The target is a YbaB/EbfC family nucleoid-associated protein from Glycomycetaceae.

Target sequence: MSSEMDFKQQFQQQSRQVEEIAKSVEAEVSSDDSAVRVIVGAGGSIKDMELTHRAFQKSGAELGELIVDTLRKAERRVQEEMSSRMSEVFGRTISPDDLGRRPQDD

Starting antibody Fv, numbered sequentially along each chain: VH: EVQLQQSGAELARPGASVKLSCKASGYYFIFYFMQWVKQRPGQGLEWIGAIFPLDGNTRYIQNFKGKATLTADKSSSTAYMQLSSLASEDSAVYYCARTPSSSYFGGLAYWGQGTSVTVSS VL: DIVMTQSPASLSMAIGEKVTIRCITSTDVESYLNWYQQKPGEPPKLLISEATTLQPGVPSRFSSSGYGTDFVFTIENMLSEDVADYYCLQSNSEEFTFGGGTKLEIK

In silico complex, binder last:
Amino acid sequence: MSSEMDFKQQFQQQSRQVEEIAKSVEAEVSSDDSAVRVIVGAGGSIKDMELTHRAFQKSGAELGELIVDTLRKAERRVQEEMSSRMSEVFGRTISPDDLGRRPQDD
Amino acid sequence: EVQLQQSGAELARPGASVKLSCKASGYYFIFYFMQWVKQRPGQGLEWIGAIFPLDGNTRYIQNFKGKATLTADKSSSTAYMQLSSLASEDSAVYYCARTPSSSYFGGLAYWGQGTSVTVSS
Amino acid sequence: DIVMTQSPASLSMAIGEKVTIRCITSTDVESYLNWYQQKPGEPPKLLISEATTLQPGVPSRFSSSGYGTDFVFTIENMLSEDVADYYCLQSNSEEFTFGGGTKLEIK
């Protein structure tokens, strides 16, 4: 009874922490010139994107490339934060690579 | 959206082994238990076991110890079940299923489409 | 090992009637009792989790109650689309257990 209850309580606590981390992890990244700002959450979800006045001074090709680069930076930061916080939950090193393919990329 | 895509039907002879796969998408695979369920034709559901892909920890109901082996490949987000020493009673549809996003103890919320295994001489 | 006793094994009901299915566990499973619907050729579908929680998209005519060892699943006003097999599942232990199932048919 007590060891089984401890096991159940441990998994329930870990599950709550996983869900909270998955809901709360975000990264806000701006391009070097502040033309693009993005907020990216867990799984690579785009929460917000802002294009400033400087964005509209660029060609379509330049802006598109900058958006992609900015999103990639934000996504990498999310993966790093996710792996770091999950490492604390499970008491073991979890690298960004251990997270596997991001759901959105498939 | 959580999706579980299972491998295609298997036809095997008695005594052989088969390895079924369940490819997960729409969530972080390593942080959720993957579970397996058997259903013989016209019969009820039987829980087989579960694996936690992060560390490979497994649990099996007694009837499937030695019969089923659960593994997971983190890099491909794919869970596997190997069935060994096949016999006619192993002919069934096998499902993979995932717990709700928040708890191992919350049942089986997301299901694969099932893989049919037929053992015939 | 937890023994799950689901009754009845089969049930024939007319449209509009109330369906009642019972699940009895050999040990206390608290509220970790779940109900599934399965139609031919399909995987099971979770209808009710943790004894009473109706899943999104499941009609309100489905309900369940119970705690511990005695659980009851109810369909108010049966419809033809409710013809299926129904299962309870305990998920309180490290190893889960399904009930034997109930085949629900139109009278």

All structures and outcomes here are computed predictions for the interface, not measurements.

## Trial 1

VH L54D/D55S/F105E replaced Leu54, which lay against target Phe90, Arg92 and Ile94, Asp55, which grazed Arg92, and Phe105, which rested on Phe7 and Lys8. Predicted engagement was severely impaired. Asp54 gained a salt bridge to target Arg92 and Glu105 a hydrogen bond to Gln12, but these probably could not repay the lost nonpolar packing.

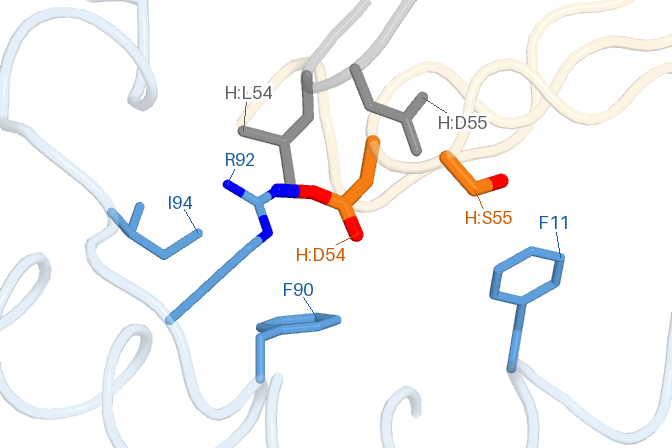
VH L54D/D55S near target Phe90, Arg92 and Ile94, with old side chains gray, new ones orange and target residues blue. Only one of the repeated predictions is pictured each time, with dashes for its possible hydrogen bonds; a bond that most other predictions lack is treated as absent in the text.

## Trial 2

VH Y27F/F31Y came with VL E30D. Tyr27 had no stable contact, Phe31 nestled among target Met86, Phe90, Ile94 and Leu99, and Glu30 paired with Lys8. The variant came out far behind the running best, with no reliable predicted pose. An added hydroxyl may suit Phe31's greasy surroundings poorly, though the shorter acid could also have mattered.

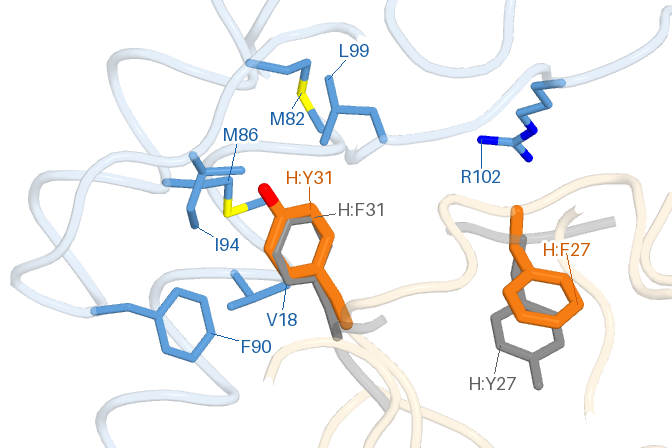
VH Y27F/F31Y with target Met86, Phe90, Ile94 and Leu99.

## Trial 3

VH F31M/R59F/F105M altered Phe31 in its hydrophobic patch, plus Arg59 and Phe105, both against target Phe7. Predicted binding was greatly impaired, and the model found no convincing placement. Methionine is nonpolar but flexible, so it may be a poor substitute for a flat, rigid ring.

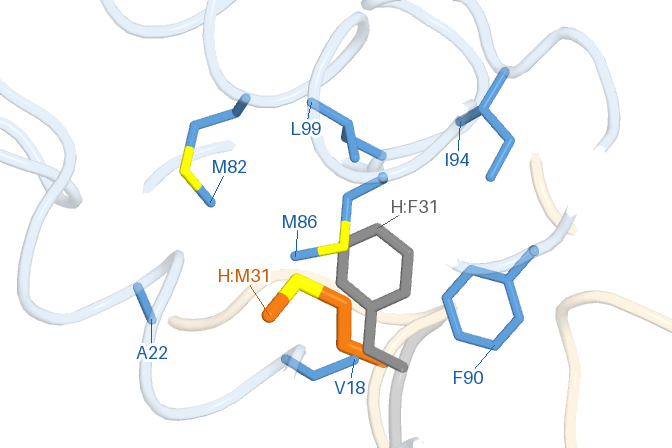
VH F31M with target Met86, Phe90, Ile94 and Leu99.

## Trial 4

VH F31Y/S101H with VL N92Y changed Phe31 again, along with Ser101, which brushed target Ser15 and Glu19, and Asn92, which hydrogen-bonded to Lys8. The set sharply weakened predicted binding. No dependable pose emerged, so crowding by the larger side chains is only a guess.

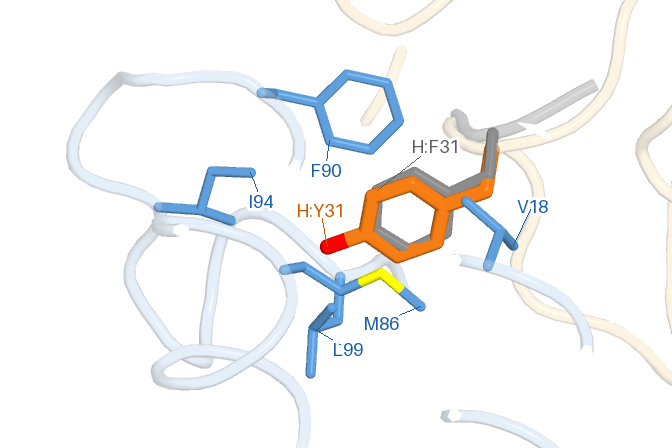
VH F31Y with target Val18, Met86, Phe90, Ile94 and Leu99.

## Trial 5

VH S101T/S103N came with VL T53K. Ser101 only skimmed the target, Ser103 bonded through its backbone to target Ser15, and Thr53 had no lasting contact. Predicted engagement was enhanced, and this became the running best.

Thr101 now packed against target Glu19, Asn103 kept the backbone bond, and Lys53 made no steady contact. VL Asn92 added a backbone bond to target Lys8, although VH Tyr28 and Arg59 lost some packing. Threonine's extra methyl may have filled a small gap, but its contribution was not isolated.

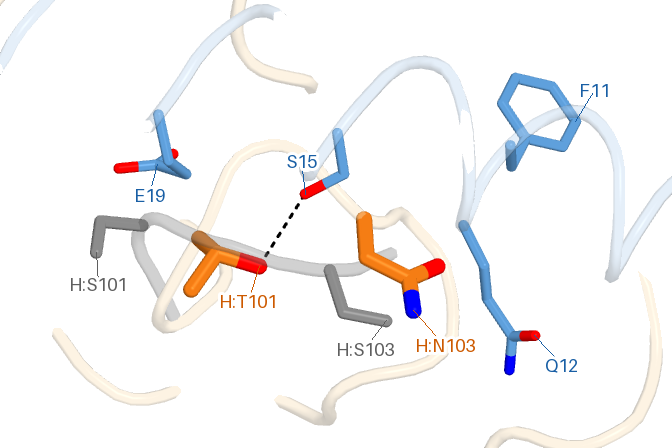
VH S101T/S103N beside target Ser15 and Glu19.

## Trial 6

VH Y104L with VL E94L/E95P replaced Tyr104 and Glu95, neither in steady contact, and Glu94, which grazed target Phe7. The variant was predicted to be ahead of the running best, and all three substitutions were carried forward.

Leu104 settled against target Phe7 and Phe11, while the new VL residues made little or no contact. VH Phe33 and Phe52 gained packing on the same aromatic patch, and Arg59 formed a salt bridge with target Glu4, though VH Tyr32 lost its bond to Glu19. Fuller coverage of those rings plausibly helped, as might removing two acids from near the target's acidic N-terminus.

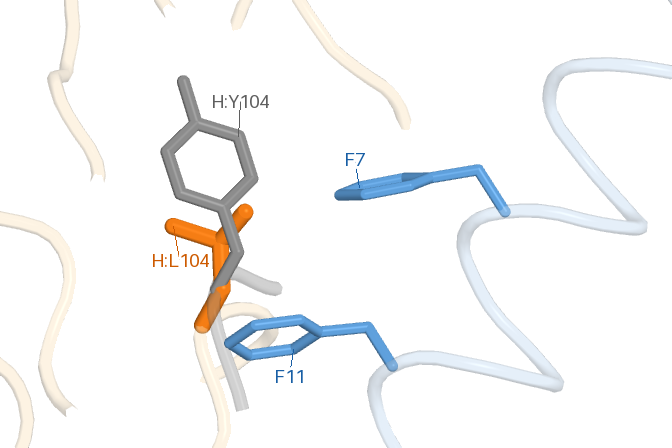
VH Y104L beside target Phe7 and Phe11.

## Trial 7

VH Y28R/F33R came with VL Y32G. Tyr28 bonded to the target Gly43 backbone and lay on Met82 and Leu99, Phe33 covered Phe7 and Phe11, and VL Tyr32 touched Lys8 and Gln12. Modelled binding was badly impaired, and the pose shifted. Arg28 found hydrogen bonds to target Ala42 and Gln79, but Arg33 kept only Phe11 and Gly32 lost contact. Giving up so much aromatic surface was the likely cost.

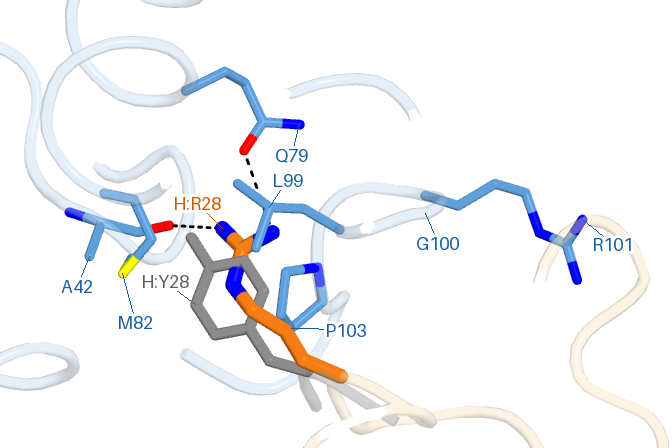
VH Y28R near target Ala42, Gln79, Met82 and Leu99.

## Trial 8

VH F31N/R59S/N103S replaced Phe31, whose patch now included target Val18, Arg59, which met Glu4 and Phe7, and Asn103, backbone-bonded to Ser15. This greatly weakened predicted binding and left the pose uncertain. The starting design had accommodated Ser103, so suspicion falls on the polar Asn31 and the lost arginine.

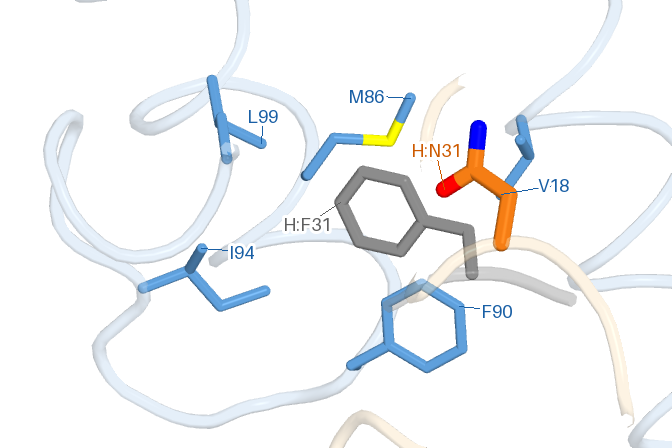
VH F31N, laid onto the earlier design's pose, with target Val18, Met86, Phe90, Ile94 and Leu99.

## Trial 9

VH F31V/F52I/T101I changed Phe31 in its patch, Phe52 against target Phe11 and Phe90, and Thr101 against Glu19. Predicted engagement fell steeply. Ile101 held its contact, but Val31 reached only target Val18 and Phe90, and Ile52 only Phe11. These branched side chains stayed hydrophobic but apparently could not span what the rings had covered.

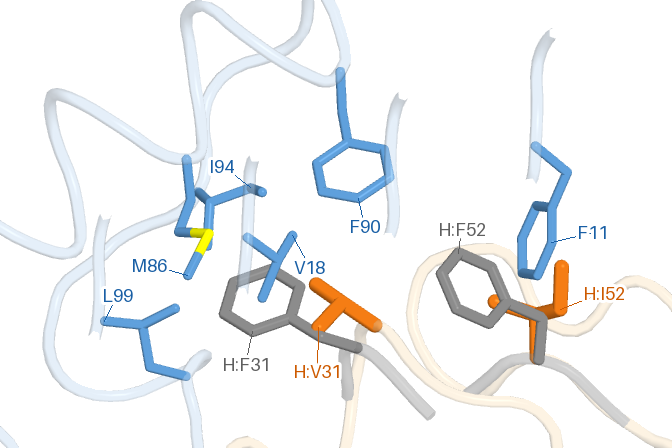
VH F31V/F52I with target Phe11, Val18 and Phe90.

## Trial 10

VH S102A came with VL Y32D/N92D. Ser102 hydrogen-bonded to target Ser15 and Glu19, VL Tyr32 contacted Lys8 and Gln12, and Asn92 bonded to Lys8. The prediction was about level with the running best, which stayed in place.

Ala102 packed on target Ser15 and Val18 and retained the backbone bond to Glu19. Both aspartates formed salt bridges with target Lys8. Charge pairing and the methyl's packing may have offset the lost hydroxyl and ring.

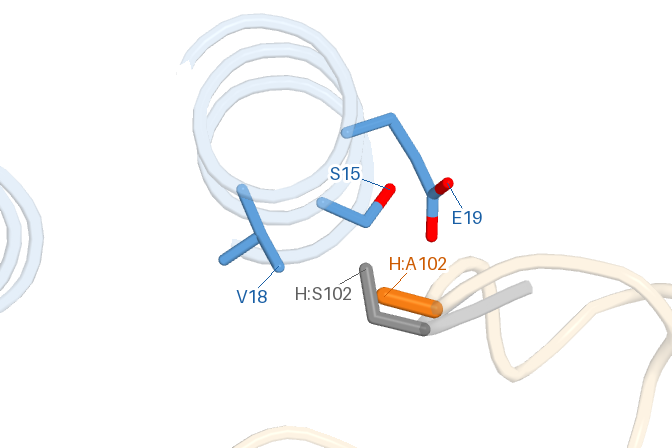
VH S102A beside target Ser15, Val18 and Glu19.

## Trial 11

VH F31T/Y32R/S102D altered Phe31 in its patch, Tyr32 at the edge of target Glu19, and Ser102 with its bonds to Ser15 and Glu19. Predicted binding was heavily impaired. Arg32 bonded to both those residues, but Asp102 disengaged and Thr31 kept only target Val18 and Phe90. An underfilled patch and repulsion between Asp102 and target Glu19 probably outweighed the new bonds.

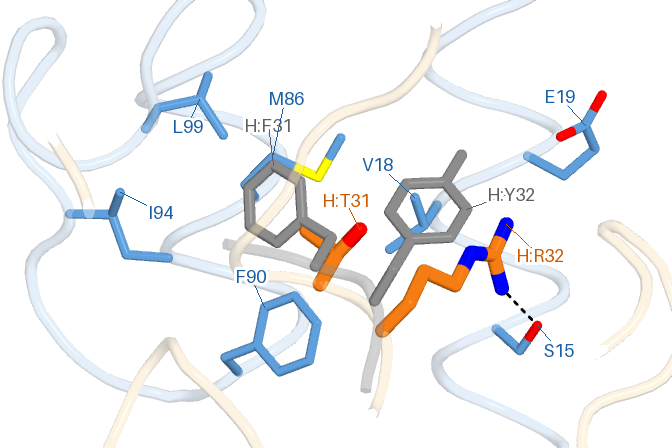
VH F31T/Y32R with target Ser15, Val18, Glu19 and Phe90.

## Trial 12

VH Y28F/I30W/F52Y replaced Tyr28, on target Gly43, Met82 and Leu99, Ile30, on Asp98, and Phe52, on Phe11 and Phe90. The combination markedly weakened modelled binding. Trp30 added a bond to the target Asp98 backbone, but Phe28 lost the Gly43 hydrogen bond and the Leu99 contact, and Tyr52 lost Phe90. A hydroxyl may be useful at VH 28, where it has a backbone partner, yet awkward at VH 52, among nonpolar rings.

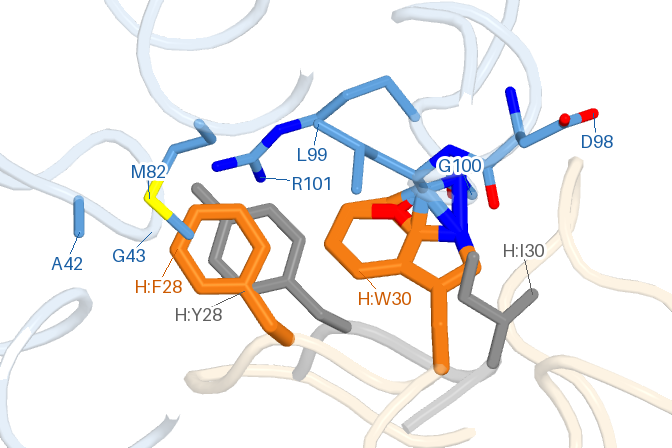
VH Y28F/I30W near target Ala42, Gly43, Met82, Asp98 and Leu99.

## Trial 13

VH Y32D/R59P/L104T changed Tyr32, just touching target Glu19, Arg59, on Glu4 and Phe7, and Leu104, on Phe7 and Phe11. Expected engagement was much poorer. Asp32 made no stable contact, Pro59 gave up the salt bridge, and Thr104 kept only target Phe11. VH Ser102 also lost hydrogen bonds. Reduced packing and another acid near target Glu19 may both have hurt.

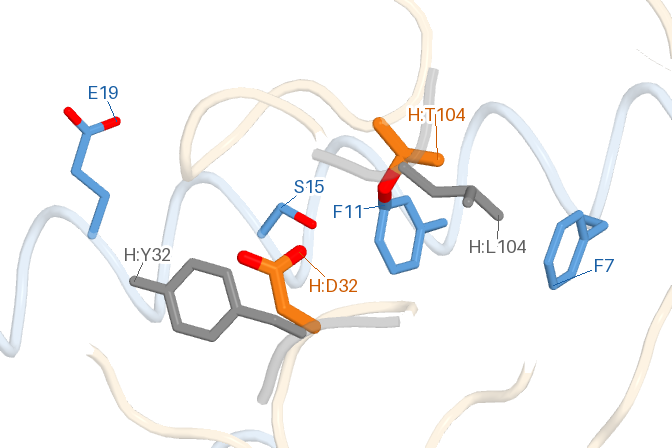
VH Y32D/L104T with target Phe7, Phe11, Ser15 and Glu19.

## Trial 14

VH F33E/F105V came with VL N92W. Phe33 covered target Phe7 and Phe11, Phe105 lay along Phe7, Lys8 and Gln12, and Asn92 bonded to Lys8. The prediction fell far behind the running best and gave no trustworthy pose. Stripping rings from around target Phe7 while putting a bulky indole beside Lys8 may have spoiled the fit along this helix.

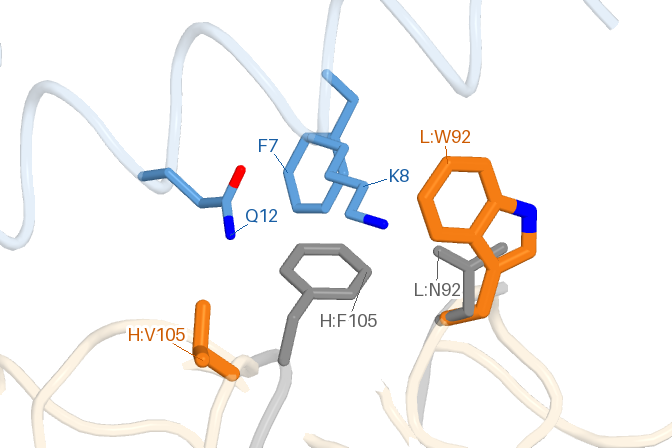
VH F105V and VL N92W, laid onto the earlier design's pose, with target Phe7, Lys8 and Gln12.

## Trial 15

VH F52D/R59Y/S102D replaced Phe52, against target Phe11 and Phe90, Arg59, against Glu4 and Phe7, and Ser102, bonded to Ser15 and Glu19. Predicted binding was strongly impaired, with no credible placement. Both acids probably faced unfavorable neighbors, one aromatic and the other acidic, and tyrosine could not supply arginine's charge.

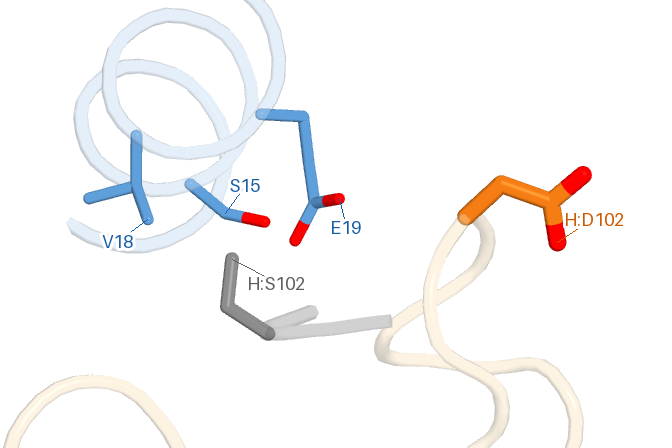
VH S102D, laid onto the earlier design's pose, with target Ser15, Val18 and Glu19.

## The final design and what the target favors

The best design came from trial 6, carrying VH S101T/S103N/Y104L and VL T53K/E94L/E95P. It was predicted to be far better than the start, with a confidently modelled interface.

Final sequence: VH: EVQLQQSGAELARPGASVKLSCKASGYYFIFYFMQWVKQRPGQGLEWIGAIFPLDGNTRYIQNFKGKATLTADKSSSTAYMQLSSLASEDSAVYYCARTPTSNLFGGLAYWGQGTSVTVSS VL: DIVMTQSPASLSMAIGEKVTIRCITSTDVESYLNWYQQKPGEPPKLLISEATKLQPGVPSRFSSSGYGTDFVFTIENMLSEDVADYYCLQSNSLPFTFGGGTKLEIK

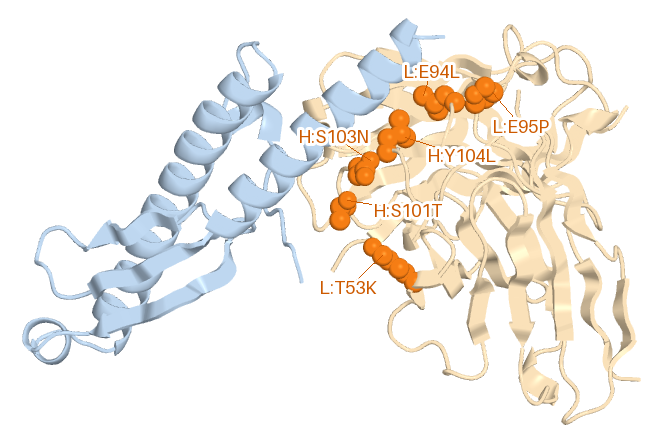
The final complex, with the target pale blue, the binder pale orange and side chains that differ from the start as orange spheres.

Since substitutions always came in groups, preferences at single positions are inferences. The predictions favor covering two hydrophobic patches. Target Val18, Met86, Phe90, Ile94 and Leu99 suited VH Phe31, flanked by Leu54 and Phe52; every variant that replaced Phe31 fared much worse. Target Phe7 and Phe11 suited VH Phe33, Phe52, Leu104 and Phe105.

Around these patches, the predictions favor VH Tyr28 to bond with the target Gly43 backbone and VH Arg59 to pair with Glu4. Target Ser15 and Glu19 suited a compact, uncharged CDR-H3 segment, with Thr101, serine or alanine at 102, and backbone hydrogen bonds. Target Lys8 accepted either tyrosine and asparagine or a pair of aspartates at VL 32 and 92.

The predictions argue against acids near target Glu19, large rings at VL 92, and shrinking the central VH phenylalanines or making them polar. New salt bridges did not rescue designs that gave up that hydrophobic packing.